# Side-chain replacements in a minibinder against a Tenacibaculum immunity 22 family protein

The target was an immunity 22 family protein from *Tenacibaculum*.

Target sequence: MIKLGKVSLWIGNFKSKEDLNSFIEEKYDEEGDVSSEFMSFLKVEFLDNQFQEVDFYQGLSTKQEVFEGFSYVESFIKSIPDLDWENNNSIILIYNFEYTPLRRQKGKIQFIDVYDYVED

Starting binder sequence: RRERERELRELLERVFSSEEIREAFREYQEEANRIRRARRGARGRGGGRFTLQSLRNFLVYHVKPLDPELAAEIKRVFRAVLQ

Co-folded model of the target and the binder:
Amino acid sequence: MIKLGKVSLWIGNFKSKEDLNSFIEEKYDEEGDVSSEFMSFLKVEFLDNQFQEVDFYQGLSTKQEVFEGFSYVESFIKSIPDLDWENNNSIILIYNFEYTPLRRQKGKIQFIDVYDYVED
Amino acid sequence: RRERERELRELLERVFSSEEIREAFREYQEEANRIRRARRGARGRGGGRFTLQSLRNFLVYHVKPLDPELAAEIKRVFRAVLQ
Repeated sequence: MIKLGKVSLWIGNFKSKEDLNSFIEEKYDEEGDVSSEFMSFLKVEFLDNQFQEVDFYQGLSTKQEVFEGFSYVESFIKSIPDLDWENNNSIILIYNFEYTPLRRQKGKIQFIDVYDYVED
Repeated sequence: RRERERELRELLERVFSSEEIREAFREYQEEANRIRRARRGARGRGGGRFTLQSLRNFLVYHVKPLDPELAAEIKRVFRAVLQ
């Protein structure tokens, strides 16, 4: 659901950067409606890729290293729990979006939570 | 070809005659720009740029709850131009 001031976070373990890119790649049907493997996994009809920030990181083991450089991240990084960063390699953030998780979320990514972010 | 583009232009003039749609679009663009400018460092991947496809998705999202027939028309007209 579009929600100003919210940011939704996923963490993942992909075989490669190309595998991650394929997962989030948008495709369009004959009517022009967008889909992606990511959208299908979430069971959402719309995600705006202008508000999506994604990183394929390698060899990082601290929250500070993993989240360096994301938009407004200083305003919400303290709320993110310390997770198993070194056994994962991908971050997906969707800004201005409040995801409501489904019961069965097993796959390449794991939904963590929705956070409040603050613009400077 | 020119006919498709003219049909799109006329549709956009009709849709954007709504102050509600104009205000929503302005806010949408301002928010996207602010988030894009807030990114630091080269490692993270930011989102895509605003495109004609982005405009189509925005309009369908905002119009569909209010006027499903107009939303269907938006899809048809954009499909002709995007393909």

All structures and binding effects described here are computed predictions, not measurements.

## 1. R40N

The R40N variant scored below its parent, the starting binder. Arg40, in a binder loop, had formed a salt bridge with target Glu74 and a backbone hydrogen bond with target Gly69. The short, neutral asparagine kept neither, and binder Ile35 and Arg39 lost their hydrogen bonds to target Ser71, suggesting that the charge pair steadied this whole stretch.

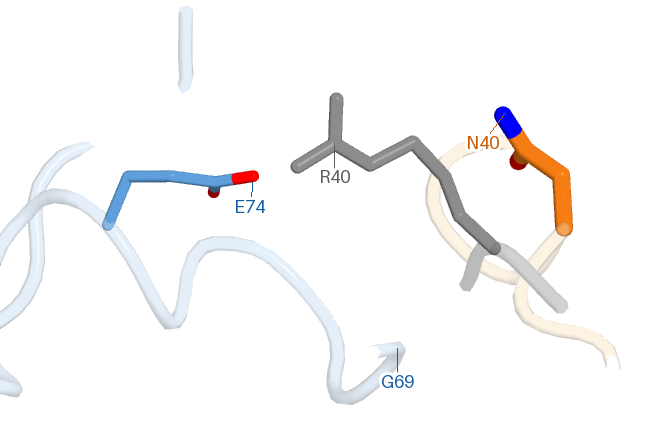
R40N, with the old side chain in gray, the new one in orange, and target Gly69 and Glu74 in blue. Dashes in these pictures mark polar contacts in a single prediction; only those that persist from model to model count as bonds in the text.

## 2. Q29N, A38S, R39M and F50M

Together, Q29N, A38S, R39M and F50M scored far below the parent, and no reliable binding pose emerged. Binder Ala38 had rested against target Ser71 and Tyr72, Phe50 had lain against target Gln50, and Gln29 had only grazed it. Methionine could not reproduce the salt bridge from binder Arg39 to target Glu53, a plausible cost, although no replacement was isolated.

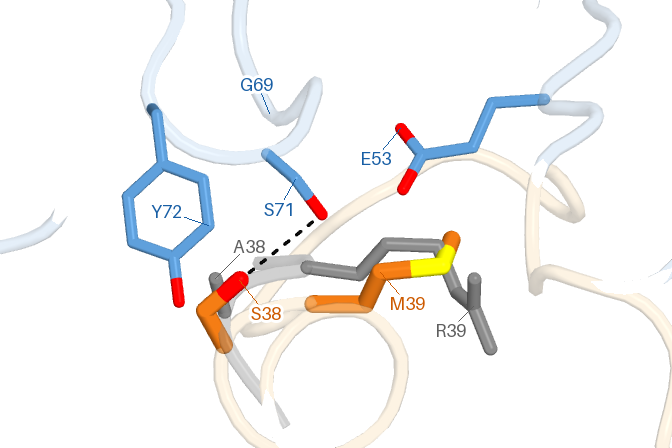
R39M and A38S, with target Glu53, Gly69, Ser71 and Tyr72.

## 3. Q83N

Q83N scored about level with the parent and was not kept. The binder's terminal glutamine had hydrogen-bonded to the backbone of target Glu30. The shorter asparagine made no lasting contact, so that bond appeared dispensable.

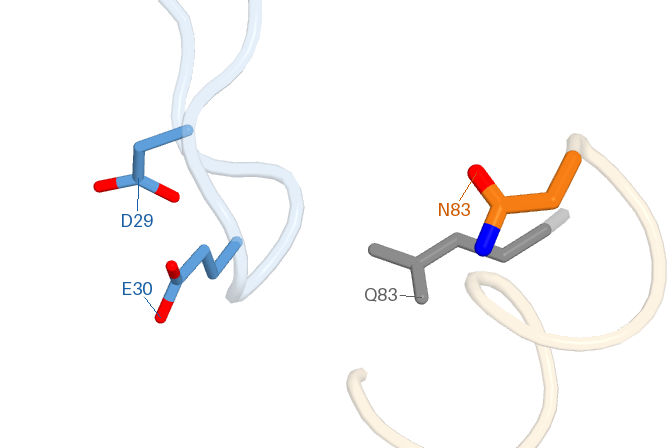
Q83N, with target Asp29 and Glu30.

## 4. L11F, A32R, I35P and G48N

The variant combining L11F, A32R, I35P and G48N fell below the parent and had no dependable pose. Binder Ala32 and Ile35, in helix 2, had both touched target Phe51. Gly48 had bonded to the backbone of target Asn49, while Leu11 had no stable partner. Proline may have disrupted the helix, or arginine may have suited the aromatic surface poorly, but these effects could not be separated.

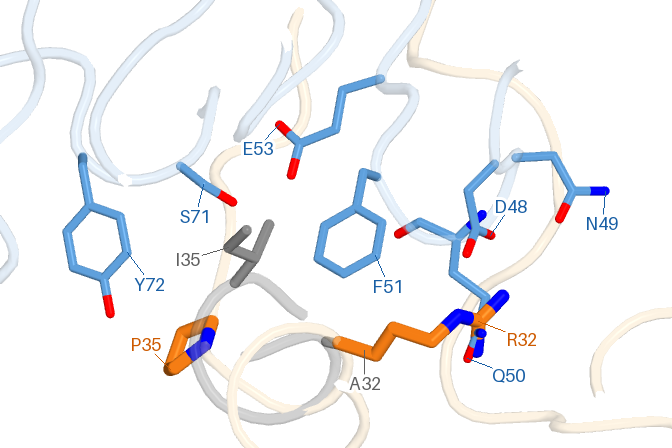
I35P and A32R laid onto the parent's pose, with target Asp48, Asn49, Gln50, Phe51, Glu53, Ser71 and Tyr72.

## 5. R40K

With R40K, the variant scored above the parent and took its place. Lysine retained both the salt bridge to target Glu74 and the backbone bond to target Gly69. A long, positive side chain thus seemed suitable, although the unchanged contacts did not explain the advantage over arginine.

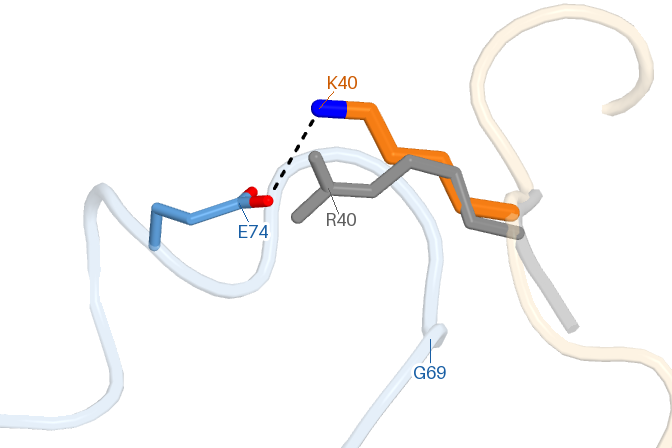
R40K, with target Gly69 and Glu74.

## 6. I35L

I35L scored below the new parent. Leucine preserved isoleucine's contacts with target Phe51 and Tyr95 and added Tyr72, but lost the backbone hydrogen bond to Ser71. Binder Arg39 also lost its bond to Ser71, and Lys40 let go of target Gly69 and Glu74. Branching one carbon farther out may have displaced the adjoining loop.

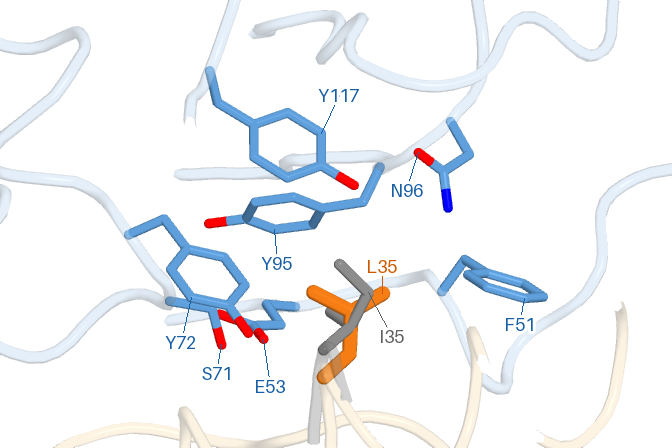
I35L, with target Phe51, Glu53, Ser71, Tyr72, Tyr95, Asn96 and Tyr117.

## 7. R79K

The R79K variant scored much like the parent, which was retained. From binder helix 4, either basic side chain donated a hydrogen bond to the backbone of target Glu30.

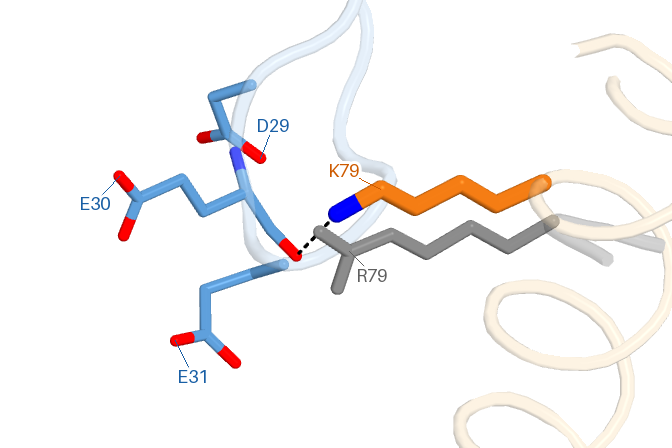
R79K, with target Asp29, Glu30 and Glu31.

## 8. R34N, A38I, Y61F and R79A

Combining R34N, A38I, Y61F and R79A put the variant far below the parent. In the binder, Asn34 lacked arginine's salt bridge to target Glu119, Ile38 lost alanine's fit against target Ser71 and Tyr72, and Ala79 gave up the bond to target Glu30. Lys40 also detached. Closer contact between binder Phe61 and target Ile2 evidently did not compensate, though no single replacement could be blamed.

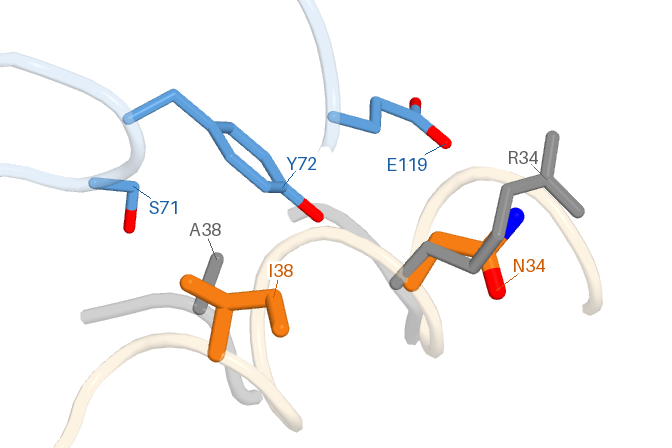
R34N and A38I, with target Ser71, Tyr72 and Glu119.

## 9. K64M

K64M left the score essentially unchanged and was set aside. Neither lysine nor methionine at this position in binder helix 3 engaged the target consistently, and contacts gained and lost elsewhere had no evident net effect.

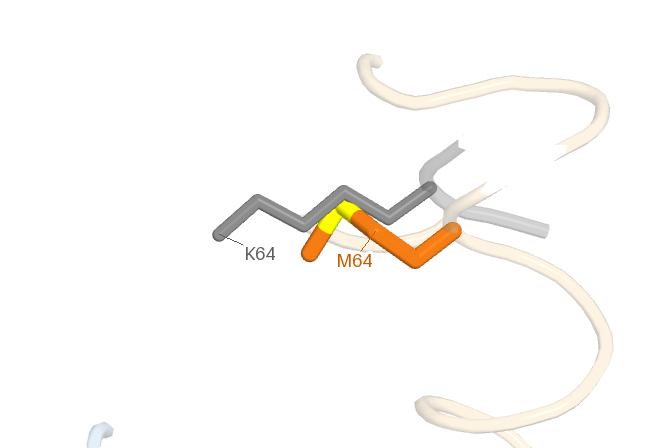
K64M, with no target residue close enough to be drawn.

## 10. K40L

The K40L variant scored far below the parent. Leucine lost the links to target Glu74 and Gly69, and binder Arg43 lost its hydrogen bond to the backbone of target Glu65. Both uncharged residues tried at position 40 had now detached, supporting a preference for positive charge.

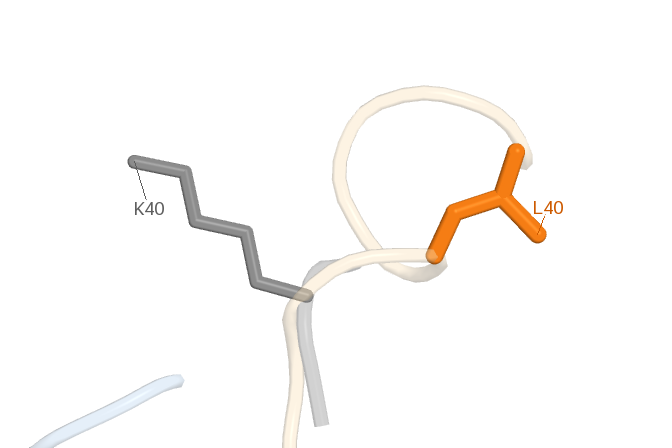
K40L, with the parent laid onto the new pose and no target residue close enough to be drawn.

## 11. A32L

A32L scored above the parent and was carried forward. Like alanine, leucine lay against target Gln50 and Phe51, probably covering more of the aromatic ring with its larger nonpolar side chain. The gain came even though binder Tyr28 and Phe50 lost contacts with target Gln50, and binder Gly48 its bond to target Asn49.

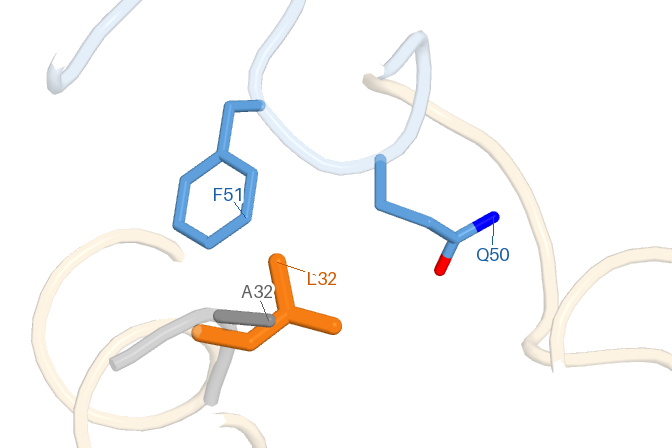
A32L, with target Gln50 and Phe51.

## 12. A38H

Introducing A38H brought the score below the parent's. Histidine formed hydrogen bonds to target Tyr72 and Asp120 but no longer sat against Ser71 as alanine had, and binder Gly44 lost its bond to target Asp55. A small side chain probably let the end of helix 2 lie closer, consistent with the earlier loss of contact by Ile38.

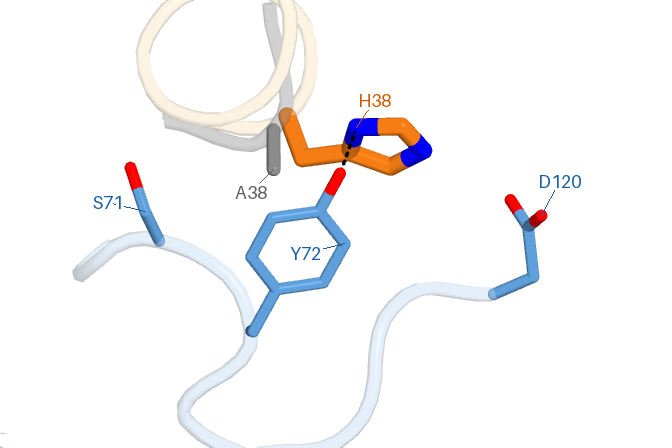
A38H, with target Ser71, Tyr72 and Asp120.

## 13. G41R

The G41R variant came in below the parent. Binder Gly41 had no steady partner, whereas arginine leaned on target Glu68 and hydrogen-bonded to its backbone. However, the bond from binder Gly44 to target Asp55 disappeared. Glycine may have permitted a loop shape worth more than the added contact.

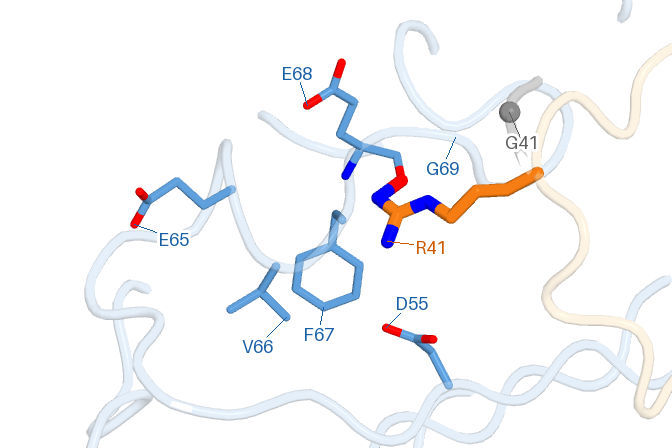
G41R, with target Asp55, Glu65, Val66, Phe67, Glu68 and Gly69.

## 14. Y28F, R39S, R45Y and R56M

Y28F, R39S, R45Y and R56M jointly scored far below the parent, leaving the pose uncertain. They removed the binder's Tyr28 hydroxyl, which had bonded to target Asp48, and three positive charges facing an acidic target. Binder Arg39 had contacted target Glu53, Arg45 had bonded to target Asn21 and Val54, and Arg56 had paired with target Asp33. The individual costs remained unresolved.

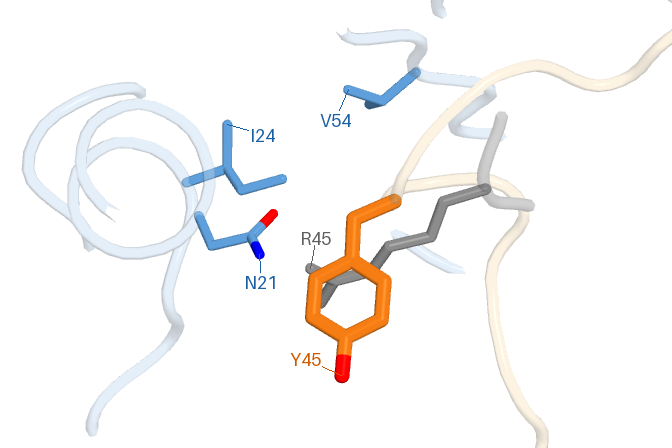
R45Y laid onto the parent's pose, with target Asn21, Ile24 and Val54.

## 15. S54A

The S54A variant scored above the parent and succeeded it. Serine in binder helix 3 had only brushed target Gln50, whereas alanine settled against it. Binder Asn57 gained a hydrogen bond to target Asp48, and binder Glu31 one to target Tyr117, while binder residues 44, 45 and 47 lost backbone bonds. Alanine, which favors helices, may have seated helix 3 better.

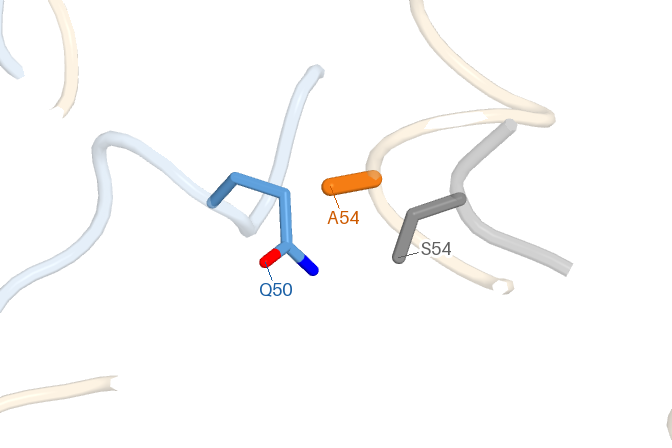
S54A, with target Gln50.

## 16. R1S, S17A, N33E and R79K

R1S, S17A, N33E and R79K together scored above the parent, and all were kept. Binder positions 1, 17 and 33 had no persistent target contact before or after. Lys79 retained arginine's contacts with target Tyr28 and Gly32 and its bond to the Asp29 backbone, but no longer touched Glu30. The contacts did not explain the gain, and R79K alone had been neutral in an earlier parent.

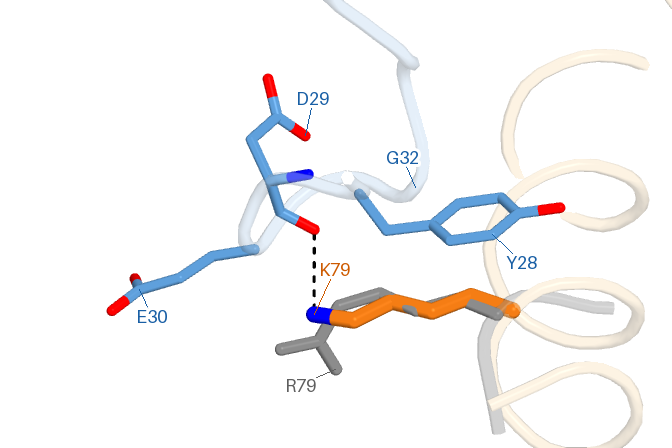
R79K, with target Tyr28, Asp29, Glu30 and Gly32.

## 17. R45G

R45G scored on a par with the parent and was not adopted. Binder Arg45 no longer had a stable target contact in this parent, and glycine made none, so the side chain appeared expendable.

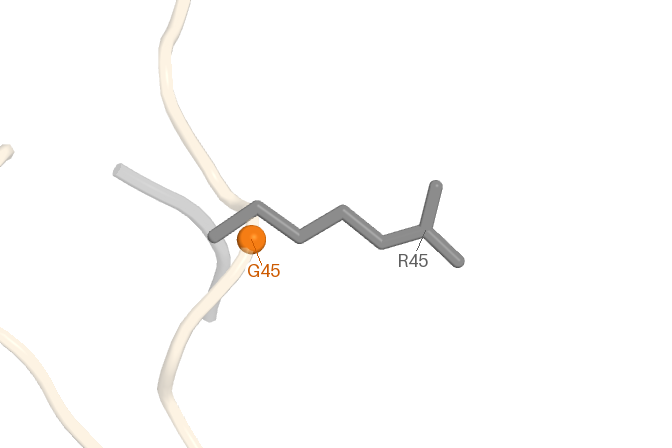
R45G, with no target residue close enough to be drawn.

## What the predictions favored

The best design was variant 16, carrying R1S, S17A, A32L, N33E, R40K, S54A and R79K. It scored far above the starting binder, and its interface was predicted with confidence.

Final binder sequence: SRERERELRELLERVFASEEIREAFREYQEELERIRRARKGARGRGGGRFTLQALRNFLVYHVKPLDPELAAEIKRVFKAVLQ

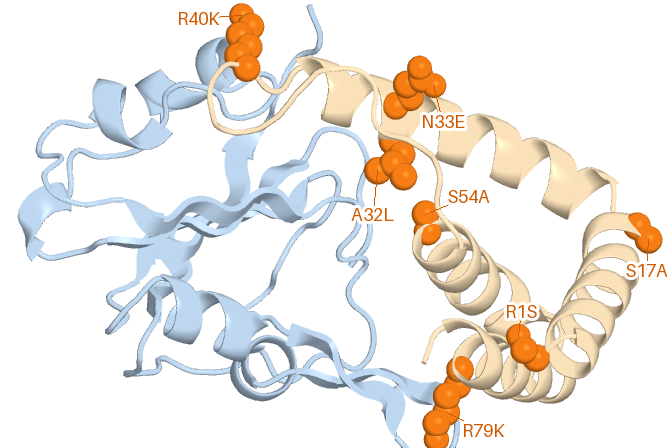
The final complex, with the target in pale blue, the binder in pale orange, and side chains differing from the start as orange spheres.

The predictions favored nonpolar side chains from binder helix 2 over target Phe51: leucine at 32 and isoleucine at 35, the latter also reaching target Tyr95. Alanine suited binder position 38, against target Ser71 and Tyr72, and position 54, against target Gln50. Binder Tyr28 and Asn57 supplied hydrogen bonds to target Asp48.

Around these contacts, positive binder residues met the target's acids. The clearest preference was at position 40, opposite Glu74, where lysine was best. Binder Arg34, Arg39, Arg43 and Lys75 paired with target Glu119, Glu53, Asp55 and Asp33, respectively, although none was tested alone. Binder positions 45, 64, 79 and 83 tolerated the single replacements tried.

The predictions argued against an uncharged residue at 40, leucine at 35, bulk at 38 and arginine in place of Gly41. New contacts at 35, 38 or 41 did not improve predicted binding when they came with the loss of bonds along the neighboring loop.